Client: How does a small helical protein grip a site that mixes charged side chains, greasy patches and backbone groups needing hydrogen bonds? My target is an FMN-binding flavin reductase domain protein from Alicyclobacillus, and I start from a 75-residue minibinder.

Target sequence: MTEVDAQAFRRTCGLFTTGVTVVTTVVDGHVHGMTANSFTSVSLEPPLVLVCFDVRSKMAQLLPLSKAFTINVLAHDQEPVSRHFAGSAGGWNGTFIPFGSSVRLDDCLAALSCEVYAQYPAGDHVIVLGRVNDIYQRDEAGVPLVFWRGRYTSLVDDASARTCLG

Starting binder: QPASEEEFNELMEELQRLADKANDELYQGEGVSEETLAALEALVEKVEENLSDEQRDRFYWIFGDSLDFVLFFLR

Predicted complex (target, then binder):
Amino acid sequence: MTEVDAQAFRRTCGLFTTGVTVVTTVVDGHVHGMTANSFTSVSLEPPLVLVCFDVRSKMAQLLPLSKAFTINVLAHDQEPVSRHFAGSAGGWNGTFIPFGSSVRLDDCLAALSCEVYAQYPAGDHVIVLGRVNDIYQRDEAGVPLVFWRGRYTSLVDDASARTCLG
Amino acid sequence: QPASEEEFNELMEELQRLADKANDELYQGEGVSEETLAALEALVEKVEENLSDEQRDRFYWIFGDSLDFVLFFLR
């Protein structure tokens, strides 16, 4: 079997559009947040989602202690929030709201409160399954932050797109 | 020999500069350039080969999430 080139692998995966999330957790009263786009839904019964982290990440080290996390789905105007929780300074000055056994962002588009259900080693990452025990959705309808081909973008609102297609 | 604290701090500063460059490239265009990705990968190799276990723990505590973001998320 031929070894797959790492850059070709990244570019190929990048053709699959994702939303953007911030994963938050709490250990000993301290909040940690990390930007991720490896989120997917897994199961309806029980309600499961997953997210993947590099085994060397701070999040991967904290989750065995906290055993809980929140998936915070970002809106189209929250690229600065994504960059903040990816390690860039100064992009978010909101507050954390208690949410299940963890916290959520006060201004996210949606959030899923999870307890860690299972973790599986997977190469240089860990797959973390979360059992969803609470959901938050922002009152105002919103357009998600999108990531495609290594860059942030956004969607055209579906209602607007339908009226513009003439 | 494990890196001195001065050498460790130089690696930390260089990683911060490359992370800032990656962020600027993201902001302005087609994502992180192959040059910047290669430089980050080379720096991680130095971390793996030249730092003590204690220094590597400190390094990844600070930069592990950012590296996951730049090297894996930014596909």

Consultant: It has to repay the cost of stripping water from polar groups while fitting the surface closely. All structures and binding changes here are computed, and none is confirmed by measurement. Each candidate carries mutations in the binder and is compared with the parent, the best design so far.

Client: What does p.Arg75Lys do at the binder's C-terminus?

Consultant: Predicted affinity holds level, so the parent stays. Arginine rests against the target's Arg10, Cys13 and Gly14. Lysine keeps the first two and makes a backbone hydrogen bond with the target's Gly150. Either long, positive side chain seems to serve.

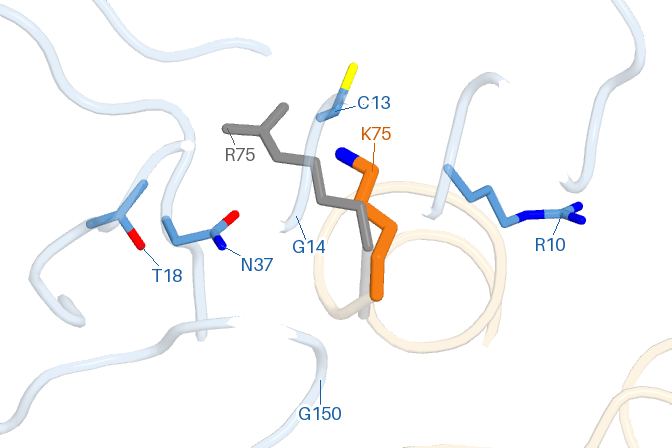
The p.Arg75Lys mutation near target Arg10, Cys13, Gly14 and Gly150, with the old side chain gray, the new one orange and target residues blue. In every panel, a dashed line is a polar contact in that particular model; some don't hold up in repeat predictions, and the text doesn't count them.

Client: And p.Phe73Gln, late in helix 3?

Consultant: The modelled interaction gets stronger, and this becomes the parent. Phenylalanine lies against the target's Thr35, Ala36 and Asn37. Glutamine still touches Ala36, but hydrogen-bonds to the backbone of Asn37, Ser38 and Cys52, and to the Ser38 side chain. Its amide can both donate and accept, probably satisfying groups that a ring merely covers.

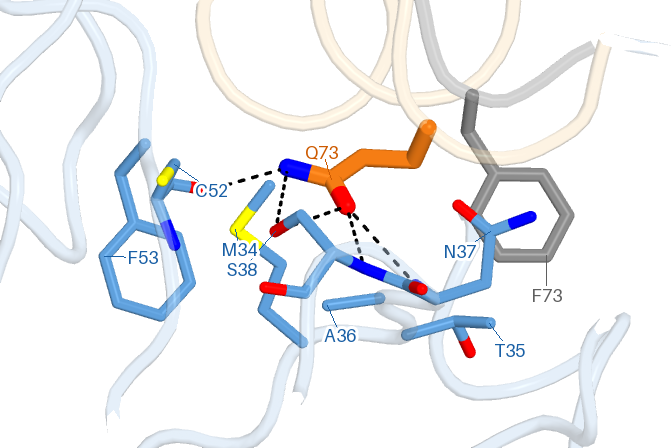
The p.Phe73Gln mutation with target Ala36, Asn37, Ser38 and Cys52.

Client: What about p.Glu41Asp/p.Glu48Phe/p.Leu74Phe?

Consultant: The calculation strongly disfavors it and finds no reliable pose. In the parent, helix 2's Glu41 and Glu48 form salt bridges with target Arg10 and Arg56, while Leu74 in the tail meets target Asn37, Phe147 and Tyr152. Losing a charge or crowding the tail could be responsible, but the three changes can't be separated here.

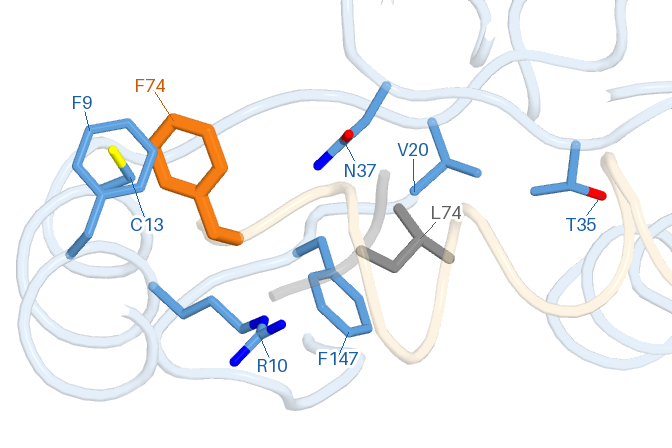
The p.Leu74Phe mutation laid onto the parent's pose, near target Asn37 and Phe147.

Client: How does p.Asn23Phe fare in helix 1?

Consultant: It is predicted to bind more tightly and is carried forward. Asparagine only grazes the target's Arg83 and Ser88, whereas phenylalanine settles against Ala86, Gly87 and Ser88. These small residues plausibly leave room for a broad ring. The gain comes even though binder Leu74 loses two of its partners in this model.

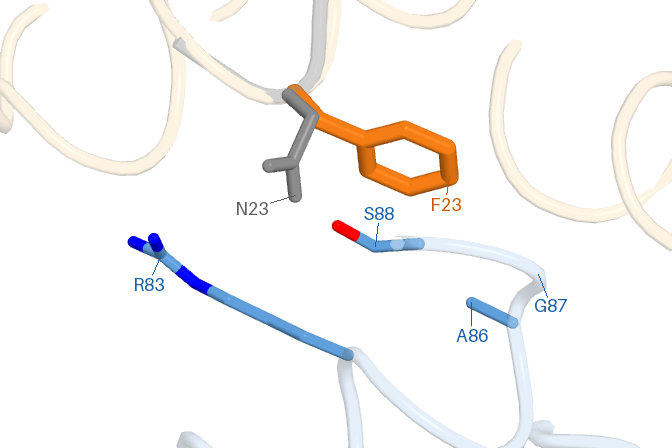
The p.Asn23Phe mutation beside target Arg83, Ala86, Gly87 and Ser88.

Client: What happens with p.Tyr60Phe/p.Ser66Thr/p.Phe69Tyr, all in helix 3?

Consultant: Predicted affinity rises, and all three are kept. Phe60 still leans on target Arg56 but gives up tyrosine's hydrogen bond. Thr66 keeps serine's bond to the backbone of target Ala86. Tyr69 preserves the ring's contact with target Thr35 and Ala86 and adds a hydrogen bond to Tyr152. That bond is an attractive explanation, though no candidate isolates it.

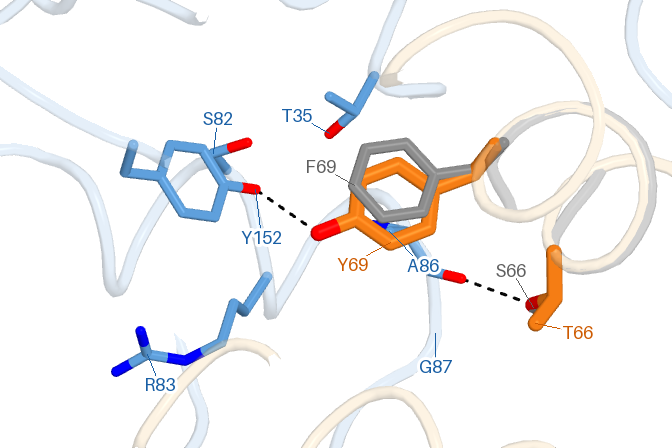
The p.Phe69Tyr and p.Ser66Thr mutations near target Thr35, Ala86 and Tyr152.

Client: And p.Glu41Gln/p.Trp61Gln/p.Asp65Tyr?

Consultant: The modelled interaction gets much weaker, with no dependable placement, so the parent stands. Glu41 loses the charge that pairs with target Arg10. In helix 3, Trp61 normally covers target Lys58, Gln61 and Leu62, and Asp65 hydrogen-bonds to target His32 and the backbone of Lys58 and Met59. A bulky tyrosine is unlikely to reproduce that network, but any of the mutations could contribute.

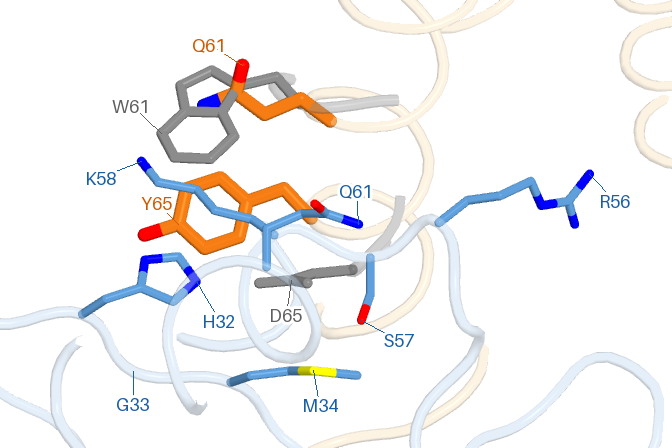
The p.Asp65Tyr and p.Trp61Gln mutations laid onto the parent's pose, near target His32, Met34, Lys58 and Gln61.

Client: What about p.Leu26Gln/p.Tyr27Glu/p.Asp57Gln?

Consultant: The calculation favors this candidate, making it the parent. In helix 1, Gln26 gives up leucine's packing on target Phe147 for glancing contacts, while Glu27 lies against target Arg83, which tyrosine hardly reaches. In helix 3, Gln57 hydrogen-bonds to the target's Gln61, where aspartate has no steady partner. Complementary charge and longer reach may both help, but the credit belongs to the set.

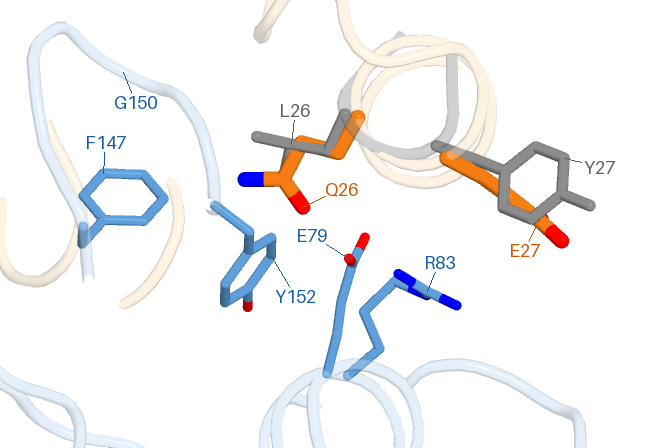
The p.Leu26Gln and p.Tyr27Glu mutations near target Glu79, Arg83, Phe147 and Tyr152.

Client: What does p.Asp68Glu do in helix 3?

Consultant: Predicted affinity falls sharply, and aspartate stays. Both acids touch target Met34, hydrogen-bond to His125 and the Asp54 backbone, and sit near Asp54's like charge. Glutamate even adds contact with target Phe53, so the contacts don't explain the loss. Perhaps the extra methylene strains a closely fitted position.

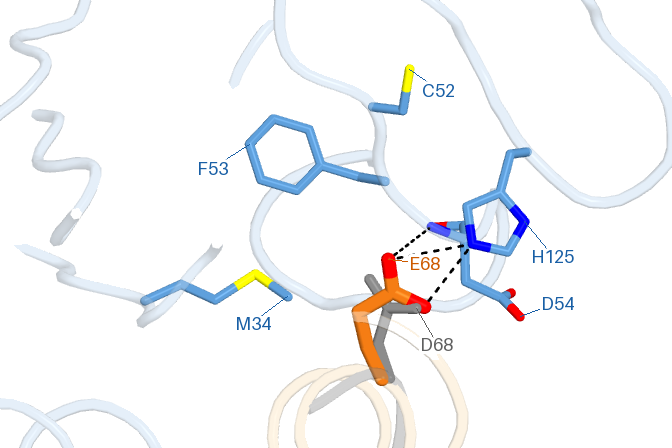
The p.Asp68Glu mutation among target Met34, Phe53, Asp54 and His125.

Client: And p.Glu34Asp in helix 2?

Consultant: The modelled interaction is essentially unchanged, so glutamate remains. Both acids touch target Gln7 and form a salt bridge with Arg11, and aspartate adds a hydrogen bond to Gln7 through its own backbone. Length seems to matter little here.

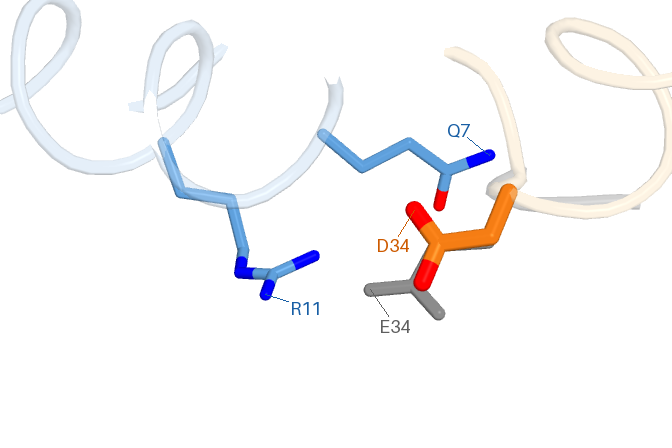
The p.Glu34Asp mutation beside target Gln7 and Arg11.

Client: How does p.Asp65Asn/p.Phe72Ile/p.Gln73Phe fare in helix 3?

Consultant: It is predicted to bind far more weakly and is dropped. Asn65 bonds to the backbone of target Gly33 but loses aspartate's bonds to His32, Lys58 and Met59. Ile72 touches target His125, as phenylalanine does. Phe73 makes broader contact, reaching target Val20 and Phe147, but forfeits glutamine's hydrogen bonds. That reverses an earlier gain and probably accounts for part of the loss.

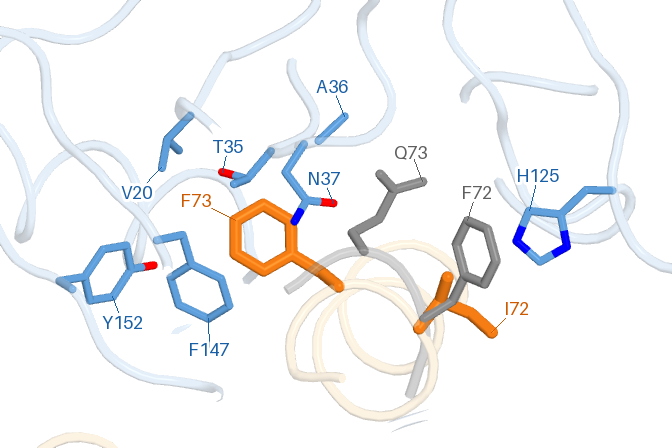
The p.Gln73Phe and p.Phe72Ile mutations near target Val20, Asn37, His125 and Phe147.

Client: What about p.Glu30Lys/p.Glu34Ala/p.Phe60Tyr?

Consultant: The calculation shows no real preference, and the parent is kept. Loop position 30 only brushes target Arg151 with either charge. Ala34 loses the salt bridge to target Arg11, while Tyr60 regains its hydrogen bond to target Arg56. Either these interactions count for little or their effects cancel.

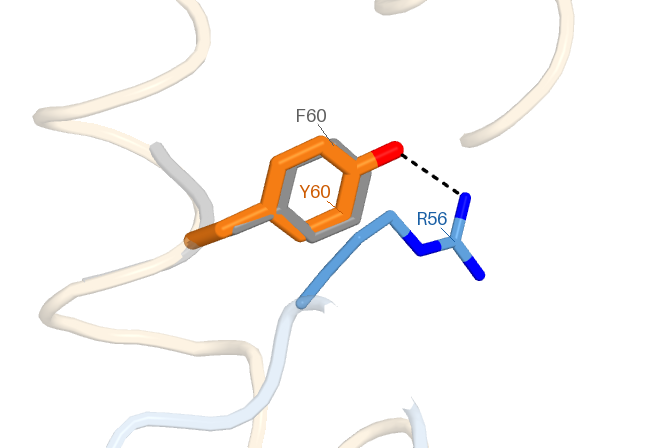
The p.Phe60Tyr mutation beside target Arg56.

Client: And p.Gly31His/p.Phe60Asn/p.Phe72His?

Consultant: Predicted affinity falls steeply, leaving no trustworthy pose and no change of parent. The binder's loop residue Gly31 skims target Gly150 and Arg151, while Phe60 and Phe72 rest on target Arg56 and His125. Smaller, polar replacements may weaken that packing, and histidine may not suit a glycine's place in the loop. The cause is unresolved.

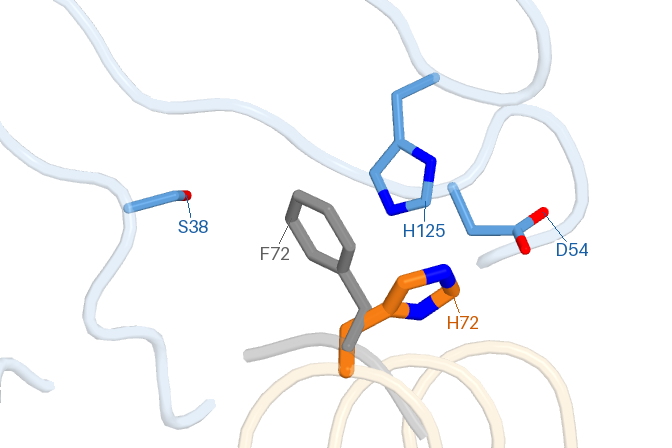
The p.Phe72His mutation laid onto the parent's pose, near target Ser38, Asp54 and His125.

Client: What happens with p.Tyr69Asp?

Consultant: This is heavily disfavored by the calculation, which cannot place the binder with confidence. Tyr69 stays, lying against target Thr35 and Ala86 and bonding to Tyr152. Aspartate would remove the ring and put a charge against those uncharged residues, probably at a high cost in lost hydration.

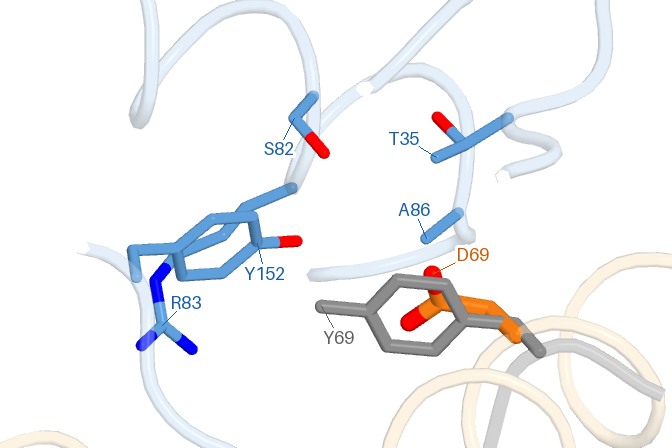
The p.Tyr69Asp mutation near target Thr35, Ala86 and Tyr152.

Client: What about p.Asp65Tyr/p.Asp68Arg/p.Leu71Thr, along helix 3?

Consultant: The modelled interaction weakens drastically, with no convincing pose, and the candidate is set aside. The parent's two aspartates bond to target histidines and backbone, and Leu71's backbone bonds to target Arg10. Arginine at 68 might seem a good partner for target Asp54, but both replacements for aspartate are much larger and may not fit. Their separate effects are unknown.

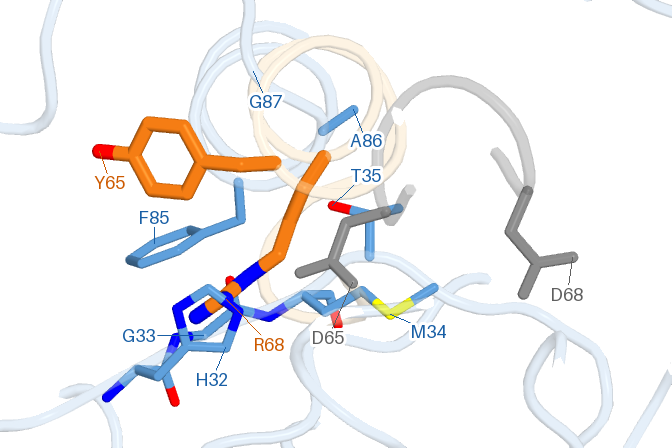
The p.Asp65Tyr and p.Asp68Arg mutations laid onto the parent's pose, near target His32, Met34 and Thr35.

Client: And p.Glu41Asp by itself?

Consultant: Predicted affinity barely moves, so Glu41 is retained. The shorter acid keeps the salt bridge to target Arg10. This suggests that the earlier loss involving this mutation owes more to p.Glu48Phe, p.Leu74Phe or the combination, although the parent has changed since.

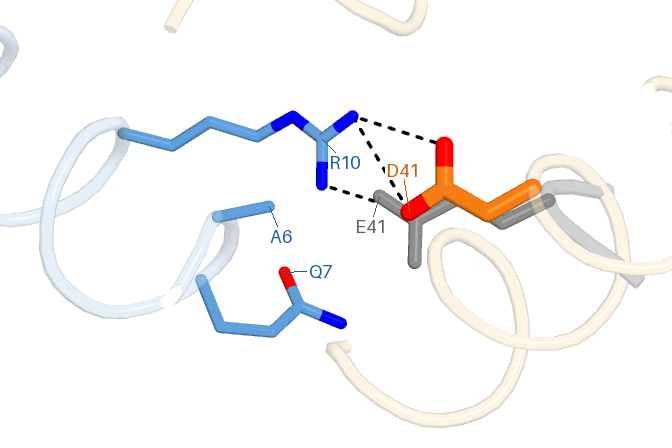
The p.Glu41Asp mutation beside target Ala6, Gln7 and Arg10.

Client: How does p.Tyr69Arg fare?

Consultant: Much weaker binding is predicted, and tyrosine is kept. Arginine still touches target Ala86 but loses Thr35 and the bond to Tyr152, and binder Thr66 loses its bond to Ala86. With both charges disfavored, position 69 appears to need an uncharged ring.

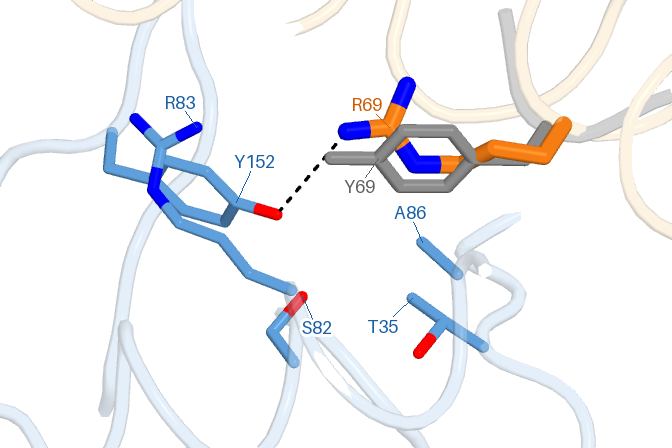
The p.Tyr69Arg mutation near target Thr35, Ala86 and Tyr152.

Client: What does p.Asp68Asn/p.Tyr69Asn/p.Gln73Phe do?

Consultant: The modelled interaction gets far weaker, so none is adopted. Asn68 removes the like charge beside target Asp54 but loses the bond to His125. Asn69 trades the bond to target Tyr152 for one to the Thr35 backbone, and Phe73 again gives up glutamine's network. Any relief of repulsion seems outweighed, though the mutations' shares are unclear.

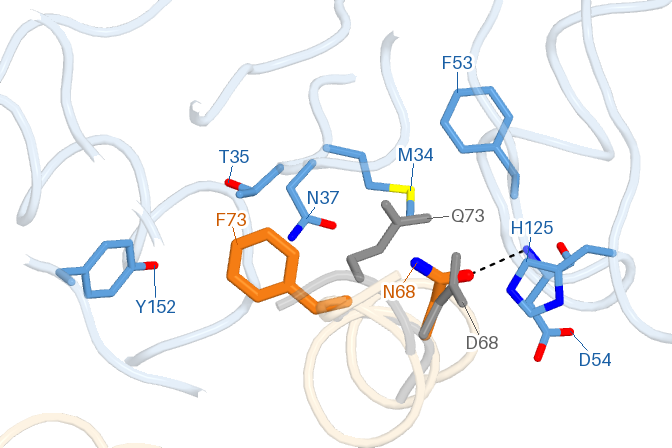
The p.Gln73Phe and p.Asp68Asn mutations near target Thr35, Asn37, Asp54 and His125.

Client: And p.Phe60Glu/p.Gly64Thr/p.Tyr69Val?

Consultant: Predicted affinity drops a long way, with no credible pose, and the parent remains. The mutations remove the rings lying against target Arg56 and against Thr35 and Ala86. They also add bulk at Gly64, where helix 3 passes target Arg56 and Ser57. The result fits a need for a ring at 69 without isolating it.

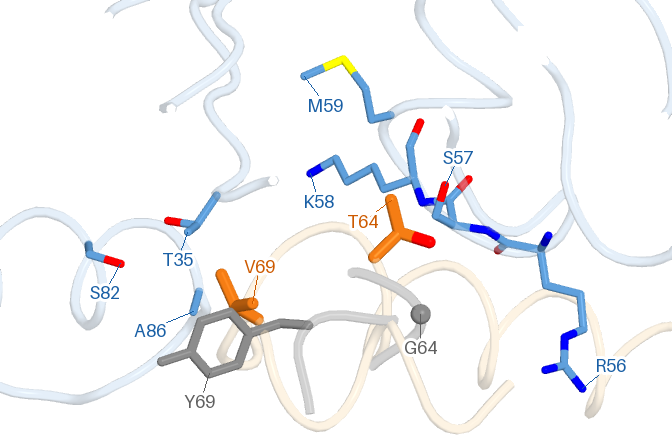
The p.Tyr69Val and p.Gly64Thr mutations laid onto the parent's pose, near target Thr35, Arg56, Ser57 and Ala86.

Client: Which design is best overall?

Consultant: The one carrying p.Asn23Phe/p.Leu26Gln/p.Tyr27Glu/p.Asp57Gln/p.Tyr60Phe/p.Ser66Thr/p.Phe69Tyr/p.Phe73Gln. It is predicted to bind far more tightly than the start, with a confidently modelled interface.

Final binder: QPASEEEFNELMEELQRLADKAFDEQEQGEGVSEETLAALEALVEKVEENLSDEQRQRFFWIFGDTLDYVLFQLR

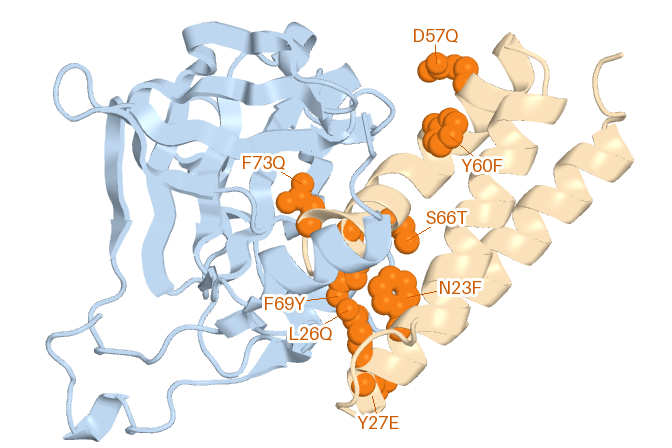
The whole final complex, with the target pale blue, the binder pale orange and side chains that differ from the start as orange spheres.

Client: So what does this target want from a binder?

Consultant: The predictions favor an interface carried by helix 3, with close-fitting polar groups set among rings. Single mutations give the firmest evidence: glutamine at 73 for the target backbone at Asn37, Ser38 and Cys52; a short aspartate at 68 by target His125 and Asp54; an aromatic ring at 69 over target Thr35 and Ala86; and, from helix 1, phenylalanine at 23 against target Ala86 to Ser88.

Contacts and grouped mutations also support, less certainly, the binder's Asp65, Trp61 and rings at 60 and 72. Acids at 27, 34, 41 and 48 face target arginines, and either length serves at 34 and 41.

The predictions argue against a charge at 69, a longer acid at 68, and probably bulk at 65. They also disfavor phenylalanine at 73, where this target appears to reward hydrogen bonds over extra hydrophobic cover.